# Side-chain swaps in a nanobody against TsaE

The target is the tRNA threonylcarbamoyladenosine biosynthesis protein TsaE from Bacteroidota.

Target sequence: MKIIINDVNRIHEAARRFVDHMDNRKVFAFYGTMGAGKTTFIKAVCETLGVEDVITSPTFAIVNEYRTKATQQPIYHFDFYRIKKLEEVYDMGYEDYFYSGALCFLEWPELVDDILPADAVKVSIAEQADGTRMLEY

Starting nanobody, numbered sequentially along the chain: QVQLQESGGGLVQAGGSLRLSCAASGTITDNYNMGWYRQAPGKQREWVAGIHSNGNLNYADFVKGRFTISRDNAKNTVFLQMNSLKPEDTAVYYCNRRRIGEPRSQTPWGKGTQVTVSS

Co-folded model of the target and the binder:
Amino acid sequence: MKIIINDVNRIHEAARRFVDHMDNRKVFAFYGTMGAGKTTFIKAVCETLGVEDVITSPTFAIVNEYRTKATQQPIYHFDFYRIKKLEEVYDMGYEDYFYSGALCFLEWPELVDDILPADAVKVSIAEQADGTRMLEY
Amino acid sequence: QVQLQESGGGLVQAGGSLRLSCAASGTITDNYNMGWYRQAPGKQREWVAGIHSNGNLNYADFVKGRFTISRDNAKNTVFLQMNSLKPEDTAVYYCNRRRIGEPRSQTPWGKGTQVTVSS
């Protein structure tokens, strides 16, 4: 699946296409360099899904819980950029999220590749030569 | 700090059933997620089942179809109905109450309840 983001003003069009093609898959791991647009796109997807509320750990910033207005369904957004060791991921209890049945969007998933669910979707995002961004999965 | 007390473990033949209870000294709602974990000798504690604050139920693959998590919010109590038990289910079972992102090392744990499944 390939989705092109022509510019920031069209990001919600790309997010709609992404949402329409998620099927019943729940865990999406986003790969790409700093500045490729991972966070911006994940936020657009969450907005498209109707996210209204954020619940943040007061002590730890690895994972945020978002909730949709209509159903209060949790969506988990992970940022593993600053994690040094898998032990930190075990201690946070990643199973509570990855196997919850809730949508999980992971940034910087390289450290956790070996513990991803078997049905996790690997999404690459990259800037193209013409300045557009392409998602591929 | 909340105190958690597990009960209902014991010795059971393979194929049998047990019902575990976890009594909490405080609320199990208000953005708290409740979970059951187990630890066999020489192994790491592993997640078994969870109930999200919004009521969603989740299960590890190795117990799907055999175990059921439930709760009684008025009594601050969580249950684990365990059916079709196998010898590999032998472990100490713990319940846990957590908010988003709290590490296991910084949350209260109960003393656990022993489940032993004989072949």

Every structure and outcome here comes from a computer prediction, and no binding has been measured.

## 1. N58E

Q: In the starting design, N58 in the binder's CDR2 loop rests against target Y99 and S100. What happens when it becomes glutamate?

A: Computed binding goes down, so the starting design remains the current lead. The variant cannot be placed reliably on the target. A negative charge may be costly to shield from water beside an aromatic ring, though there are no contacts to check this against.

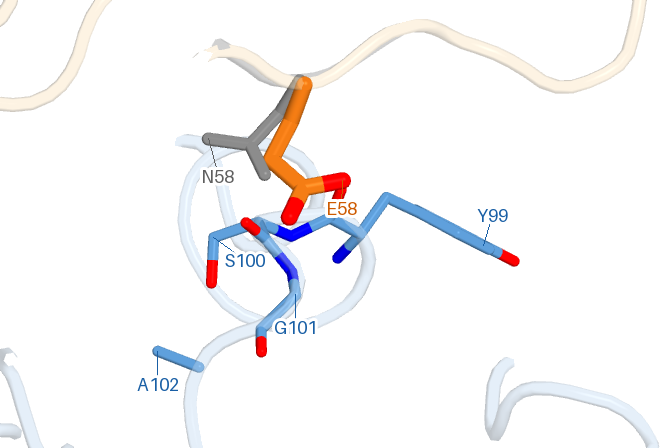
N58E overlaid on the earlier pose near target Y99 and S100, with the old side chain gray, the new one orange and target residues blue. Only one of the repeated predictions is pictured each time, with dashes for its possible hydrogen bonds; the text counts only contacts that most of the models share.

## 2. R98D

Q: R98 in the binder's CDR3 forms a salt bridge with target D96 and hydrogen-bonds to the backbone of target M92. How does aspartate fare here?

A: The swap is computed to be unfavorable and is dropped. No dependable pose emerges. Aspartate probably cannot replace either interaction, and it would bring a negative charge toward an acidic stretch of the target.

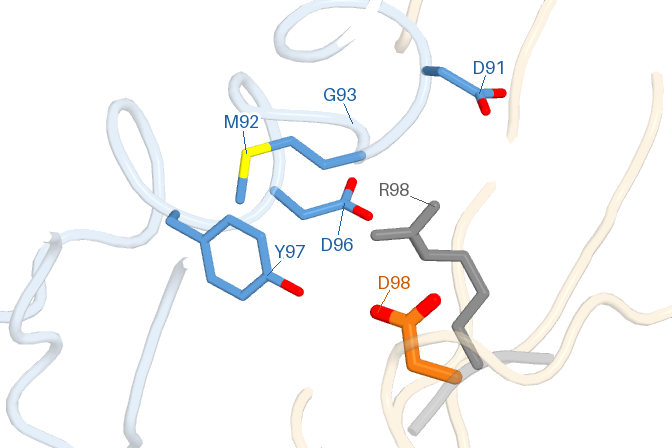
R98D overlaid on the earlier pose, near target D91, M92 and D96.

## 3. P103R

Q: Binder P103, also in CDR3, lies against target F60. What does replacing it with arginine do?

A: Predicted binding is improved, and P103R joins the current lead. R103 packs against target D91. Elsewhere, binder H52 gains contact with target Y76, while binder R98 loses its bond to the target M92 backbone. A polar side chain may suit the surroundings of D91, or removing proline may let the loop settle differently.

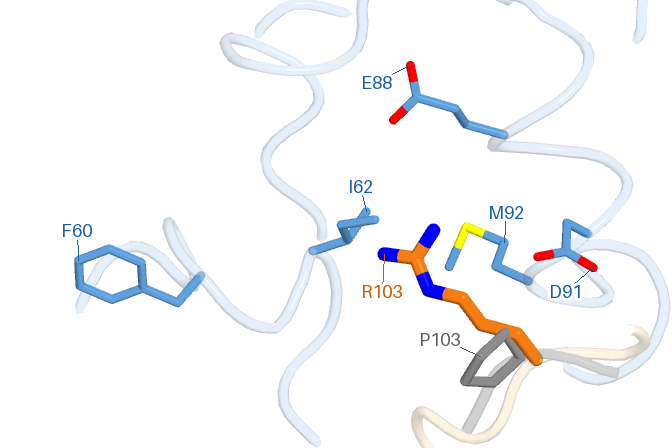
P103R with target F60, E88, D91 and M92.

## 4. S105T

Q: Binder S105 in CDR3 hydrogen-bonds to target D91 through both backbone and side chain. What is the effect of threonine, which adds a methyl group?

A: Predicted binding is reduced, and serine stays. T105 keeps both bonds and adds packing against D91, so the contacts do not explain the loss. The branched side chain may fit awkwardly in a tight space.

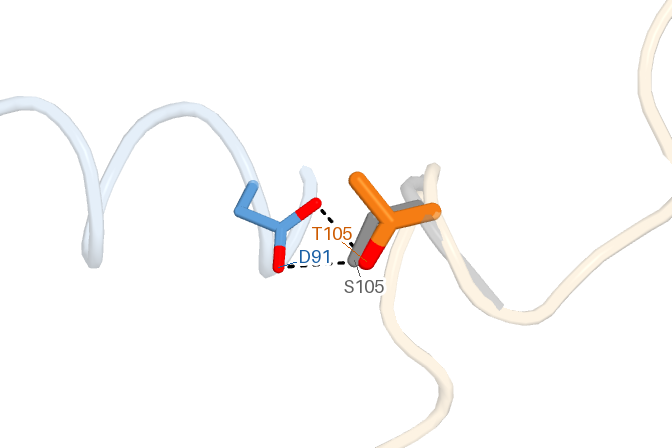
S105T beside target D91.

## 5. S105L

Q: What if the same binder serine, with its hydrogen bonds to target D91, becomes leucine?

A: Computed binding goes down sharply, and the swap is discarded. The model finds no trustworthy pose. Leucine removes the hydroxyl and adds bulk. Together with threonine, it suggests that this site prefers a side chain that is both small and polar.

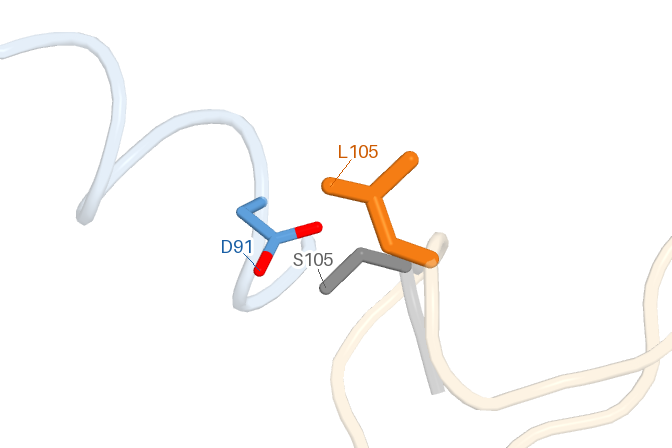
S105L beside target D91.

## 6. R99K

Q: Binder R99 in CDR3 only grazes target Y97. How does lysine compare?

A: Predicted binding is essentially unchanged, and the current lead keeps arginine. K99 makes the same marginal contact. The swap preserves the charge at a position that seems to contribute little.

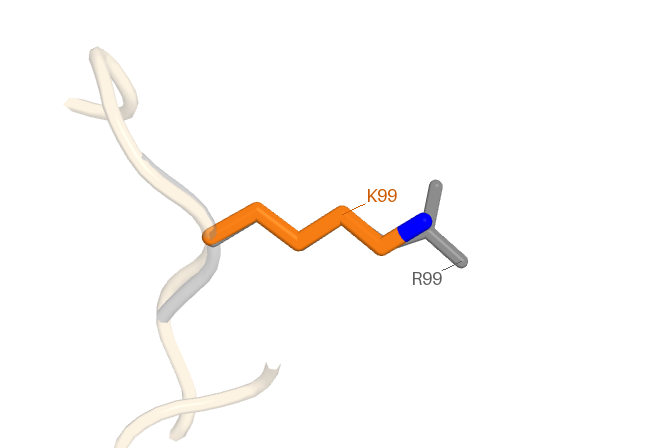
R99K, with no target residue near enough to be drawn.

## 7. G101I

Q: The backbone of binder G101 in CDR3 hydrogen-bonds to target Y97. What follows from putting isoleucine here?

A: The swap is computed to be strongly unfavorable, so glycine remains. The variant's placement is too uncertain to assign contacts. Glycine takes little room and allows backbone angles that a branched residue resists, and either property could matter in this loop.

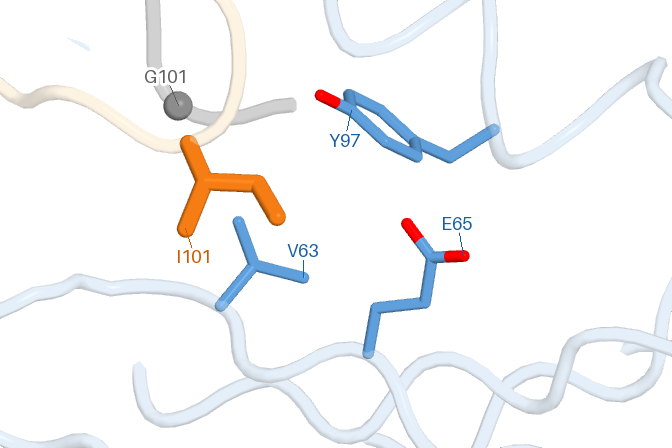
G101I with target V63, E65 and Y97.

## 8. R103N

Q: Binder R103 in CDR3 leans on target D91. What happens with the shorter, neutral asparagine?

A: Computed binding holds about level, and R103 is retained. N103 also packs against D91, while binder H52 loses contact with target Y76. This suggests that a positive charge is not essential to the gain in step 3.

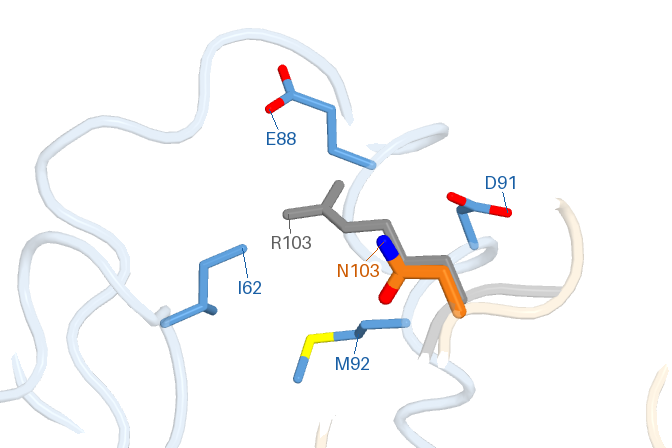
R103N with target I62, E88, D91 and M92.

## 9. R103Q

Q: How does the design respond when binder R103, lying against target D91, becomes glutamine?

A: Computed binding goes down, so arginine stays. Q103 still touches D91. Since arginine, asparagine and glutamine all make this contact, it cannot explain their differences, and neither charge nor length gives a simple rule.

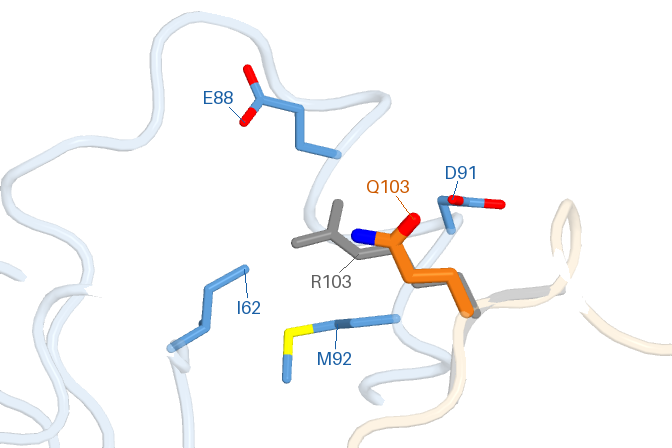
R103Q with target I62, E88, D91 and M92.

## 10. N33Y

Q: N33 in the binder's CDR1 makes only faint contact with target D96. What does tyrosine do in its place?

A: Predicted binding is greatly reduced, and the current lead stands. No reliable complex is modelled. The large ring may crowd the interface, since a light contact need not mean there is room to spare.

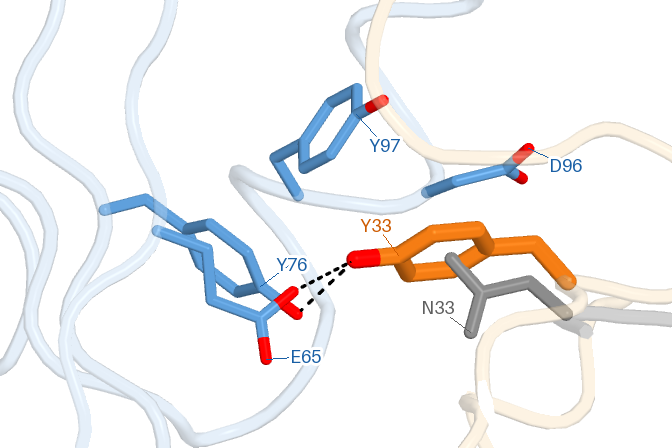
N33Y with target E65, Y76, D96 and Y97.

## 11. R99Y

Q: Binder R99 in CDR3 just brushes target Y97. What comes of swapping it for tyrosine?

A: Predicted binding is about the same, and the swap is not carried forward. The new ring packs against target I55 and S57. Binder N31 also gains contact with I55, and binder Y37 and S53 gain hydrogen bonds to target D96 and R67, respectively. Meanwhile, binder H52, N56 and N58 lose interactions with the target's Y99–S100 segment. The gains and losses plausibly cancel.

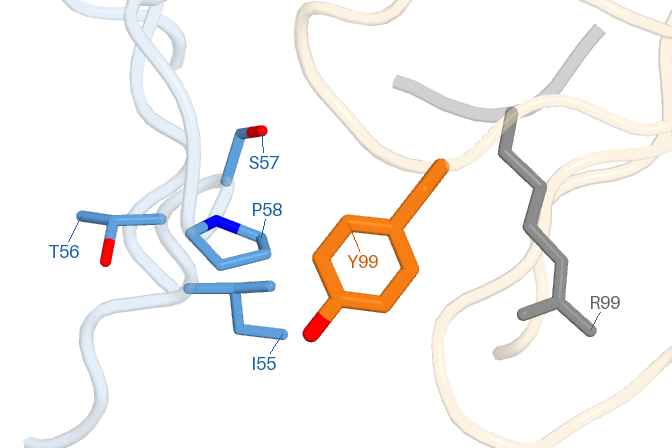
R99Y with target I55, T56, S57 and P58.

## 12. N56Q

Q: Binder N56 in CDR2 sits against target S100 and hydrogen-bonds to its backbone. How does glutamine, one carbon longer, perform?

A: It is computed to be unfavorable, and asparagine is kept. Q56 retains the bond but loses the packing, and binder H52 loses contact with target Y76 and S100. Binder Y37 and W47 gain hydrogen bonds to target D96, and binder N58 gains contact with S100, evidently without compensating. The extra length may disturb the fit of CDR2.

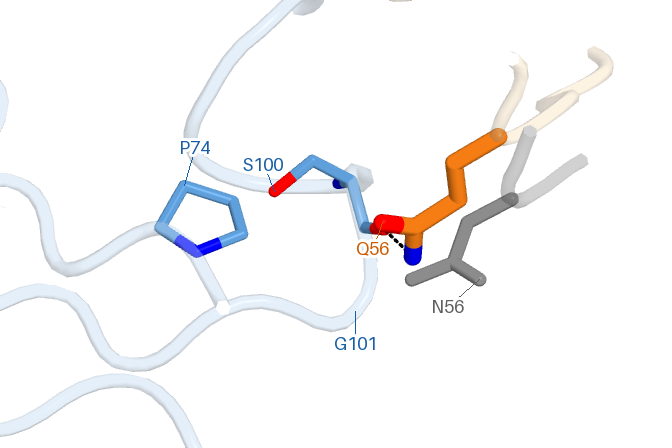
N56Q with target P74, S100 and G101.

## 13. N33S

Q: Binder N33 in CDR1 scarcely reaches target D96. What is the result of changing it to serine?

A: Computed binding goes down, leaving the current lead in place. S33 touches D96 just as lightly, so the contacts offer no clear reason.

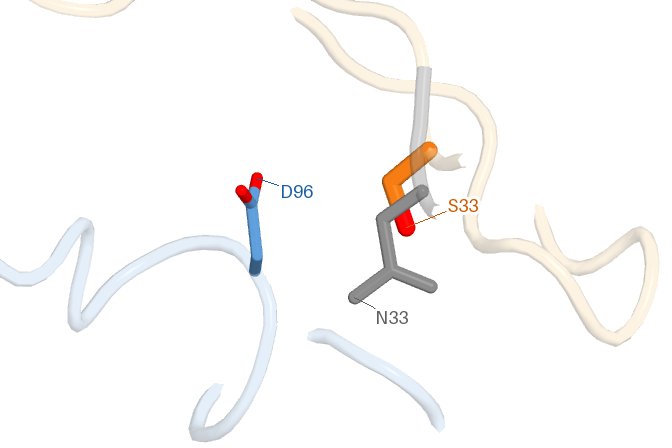
N33S beside target D96.

## 14. N54D

Q: Binder N54 in CDR2 skims target Q73 and P74. What happens with aspartate, similar in shape but negatively charged?

A: Predicted binding is reduced, and the swap is set aside. D54 forms a salt bridge with target R67 but also lies near the like charge of target E65. Binder N58 gains contact with target S100, while binder H52 loses target Y76. Repulsion from E65 may outweigh the new bridge.

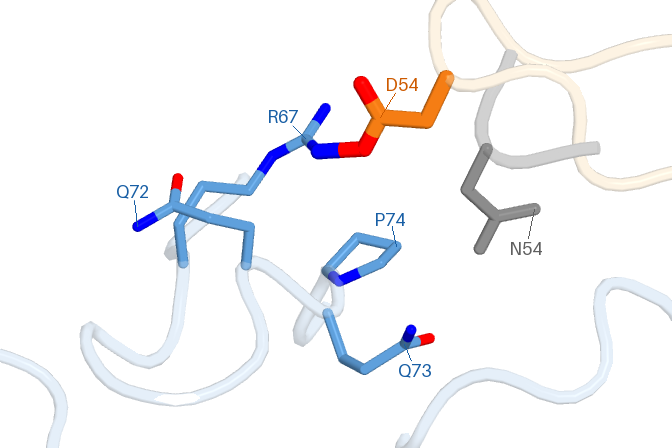
N54D with target R67, Q72, Q73 and P74.

## 15. N33R

Q: What if binder N33, with its slight contact with target D96, becomes arginine?

A: The swap is computed to be unfavorable, so N33 remains. R33 forms a salt bridge with target E65, hydrogen-bonds to target Y76 and Y97, and packs against target D96 and Y97. These added contacts do not account for the decline. Burying a large charged group may cost more than they return. With tyrosine and serine also faring worse, asparagine may offer the most suitable size and polarity of those tried.

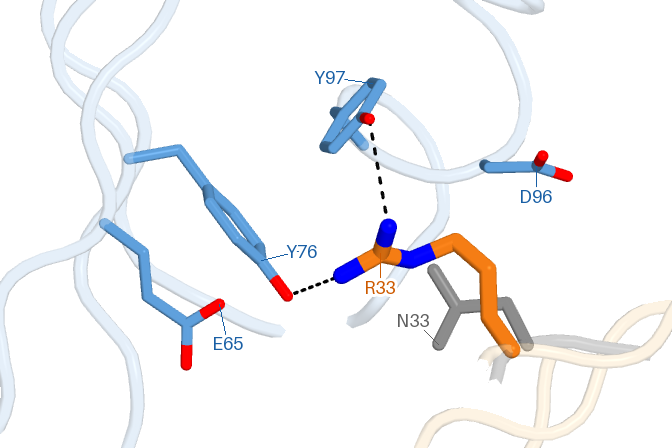
N33R with target E65, Y76, D96 and Y97.

## 16. I100L

Q: Binder I100 in CDR3 packs against target V63, N64, E65, Y76 and Y97. How does its isomer leucine compare?

A: Computed binding goes up by a large margin, and the current lead becomes I100L/P103R. The pose shifts, with L100 settling against target Y76, D96 and Y97. Binder N33 gains a hydrogen bond to D96, and binder framework residue Y37 gains a hydrogen bond and packing with target E95. Binder H52 loses its interactions with Y76, and binder G101 its backbone bond to Y97.

Moving the branch one carbon farther from the backbone may suit the two target tyrosines and let the whole nanobody seat better.

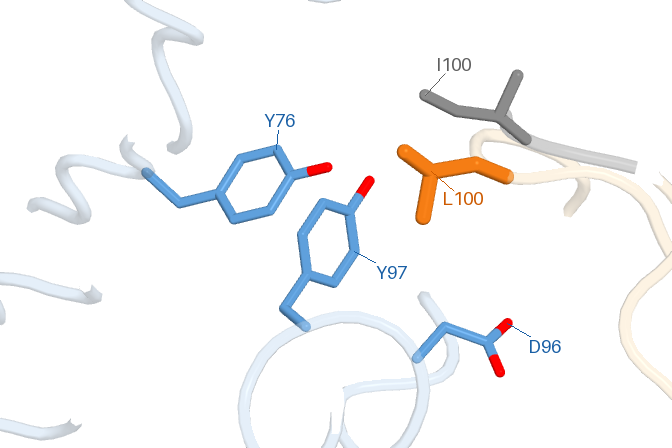
I100L with target Y76, D96 and Y97, the earlier binder overlaid on the variant's pose.

## 17. H52F

Q: Binder H52 in CDR2 now hydrogen-bonds to the backbone of target D96 and rests against target D96 and S100. What does phenylalanine do here?

A: Predicted binding is improved, and H52F is carried forward. F52 gives up the hydrogen bond but packs across target E95, D96, Y99 and S100. Binder R104 gains contact with target G93, while binder Q44 loses target E87. The larger, nonpolar ring probably covers this surface well enough to outweigh the lost bond.

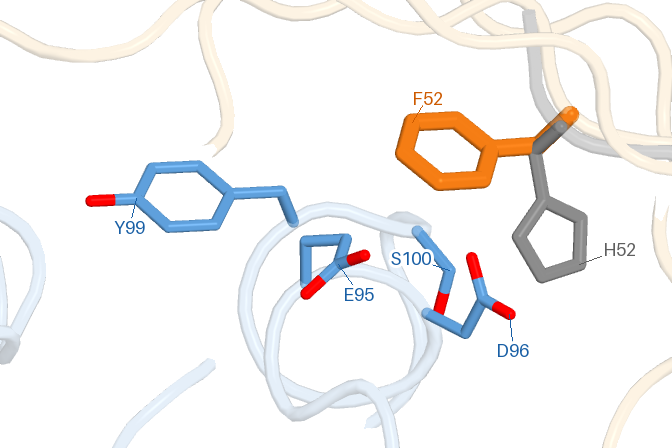
H52F with target E95, D96, Y99 and S100.

## What the predictions favor

The best design overall is H52F/I100L/P103R. Its predicted binding is greatly improved over the start, and its interface is modelled with confidence.

Final sequence: QVQLQESGGGLVQAGGSLRLSCAASGTITDNYNMGWYRQAPGKQREWVAGIFSNGNLNYADFVKGRFTISRDNAKNTVFLQMNSLKPEDTAVYYCNRRRLGERRSQTPWGKGTQVTVSS

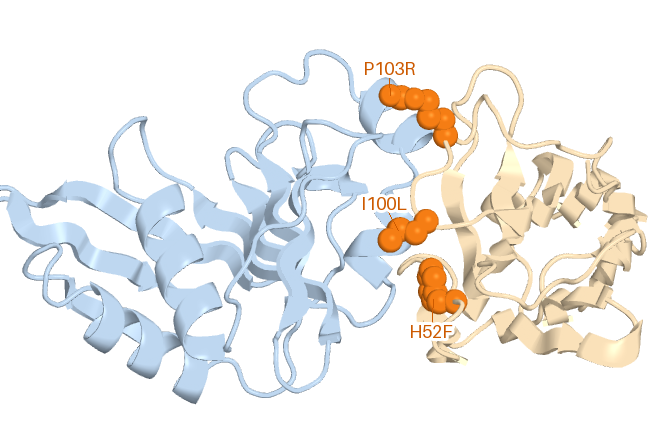
The final complex, with the target pale blue, the binder pale orange and the side chains changed by H52F/I100L/P103R as orange spheres.

The predictions favor a binder that grips the target's largely helical stretch from Y90 to S100, matching its acidic residues with positive charges and hydrogen-bond donors. Binder R98 pairs with target D96, binder R103 with target D91, and binder R104 with target E95 and D96, although asparagine serves about as well at 103 when tried. The small binder S105 bonds to D91, and binder N33 and Y37 bond to D96 and E95, respectively.

They also favor well-shaped nonpolar side chains against the target's tyrosines: leucine at binder position 100 for Y76 and Y97, and phenylalanine at 52, alongside framework W47, for Y99. Binder N54, N56 and N58 supply short, neutral amides that bond to the target backbone at Y99 and S100. Glycine is preferred to isoleucine at binder position 101, while position 99 tolerates both swaps tried.

In the binder, the predictions argue against acidic residues at 54, 58 and 98, added bulk at 101 and 105, glutamine at 56 or 103, and tyrosine, serine or arginine at 33, all tested before I100L shifts the pose. Overall, they favor side chains that fit the local shape and charge over those that simply add contacts.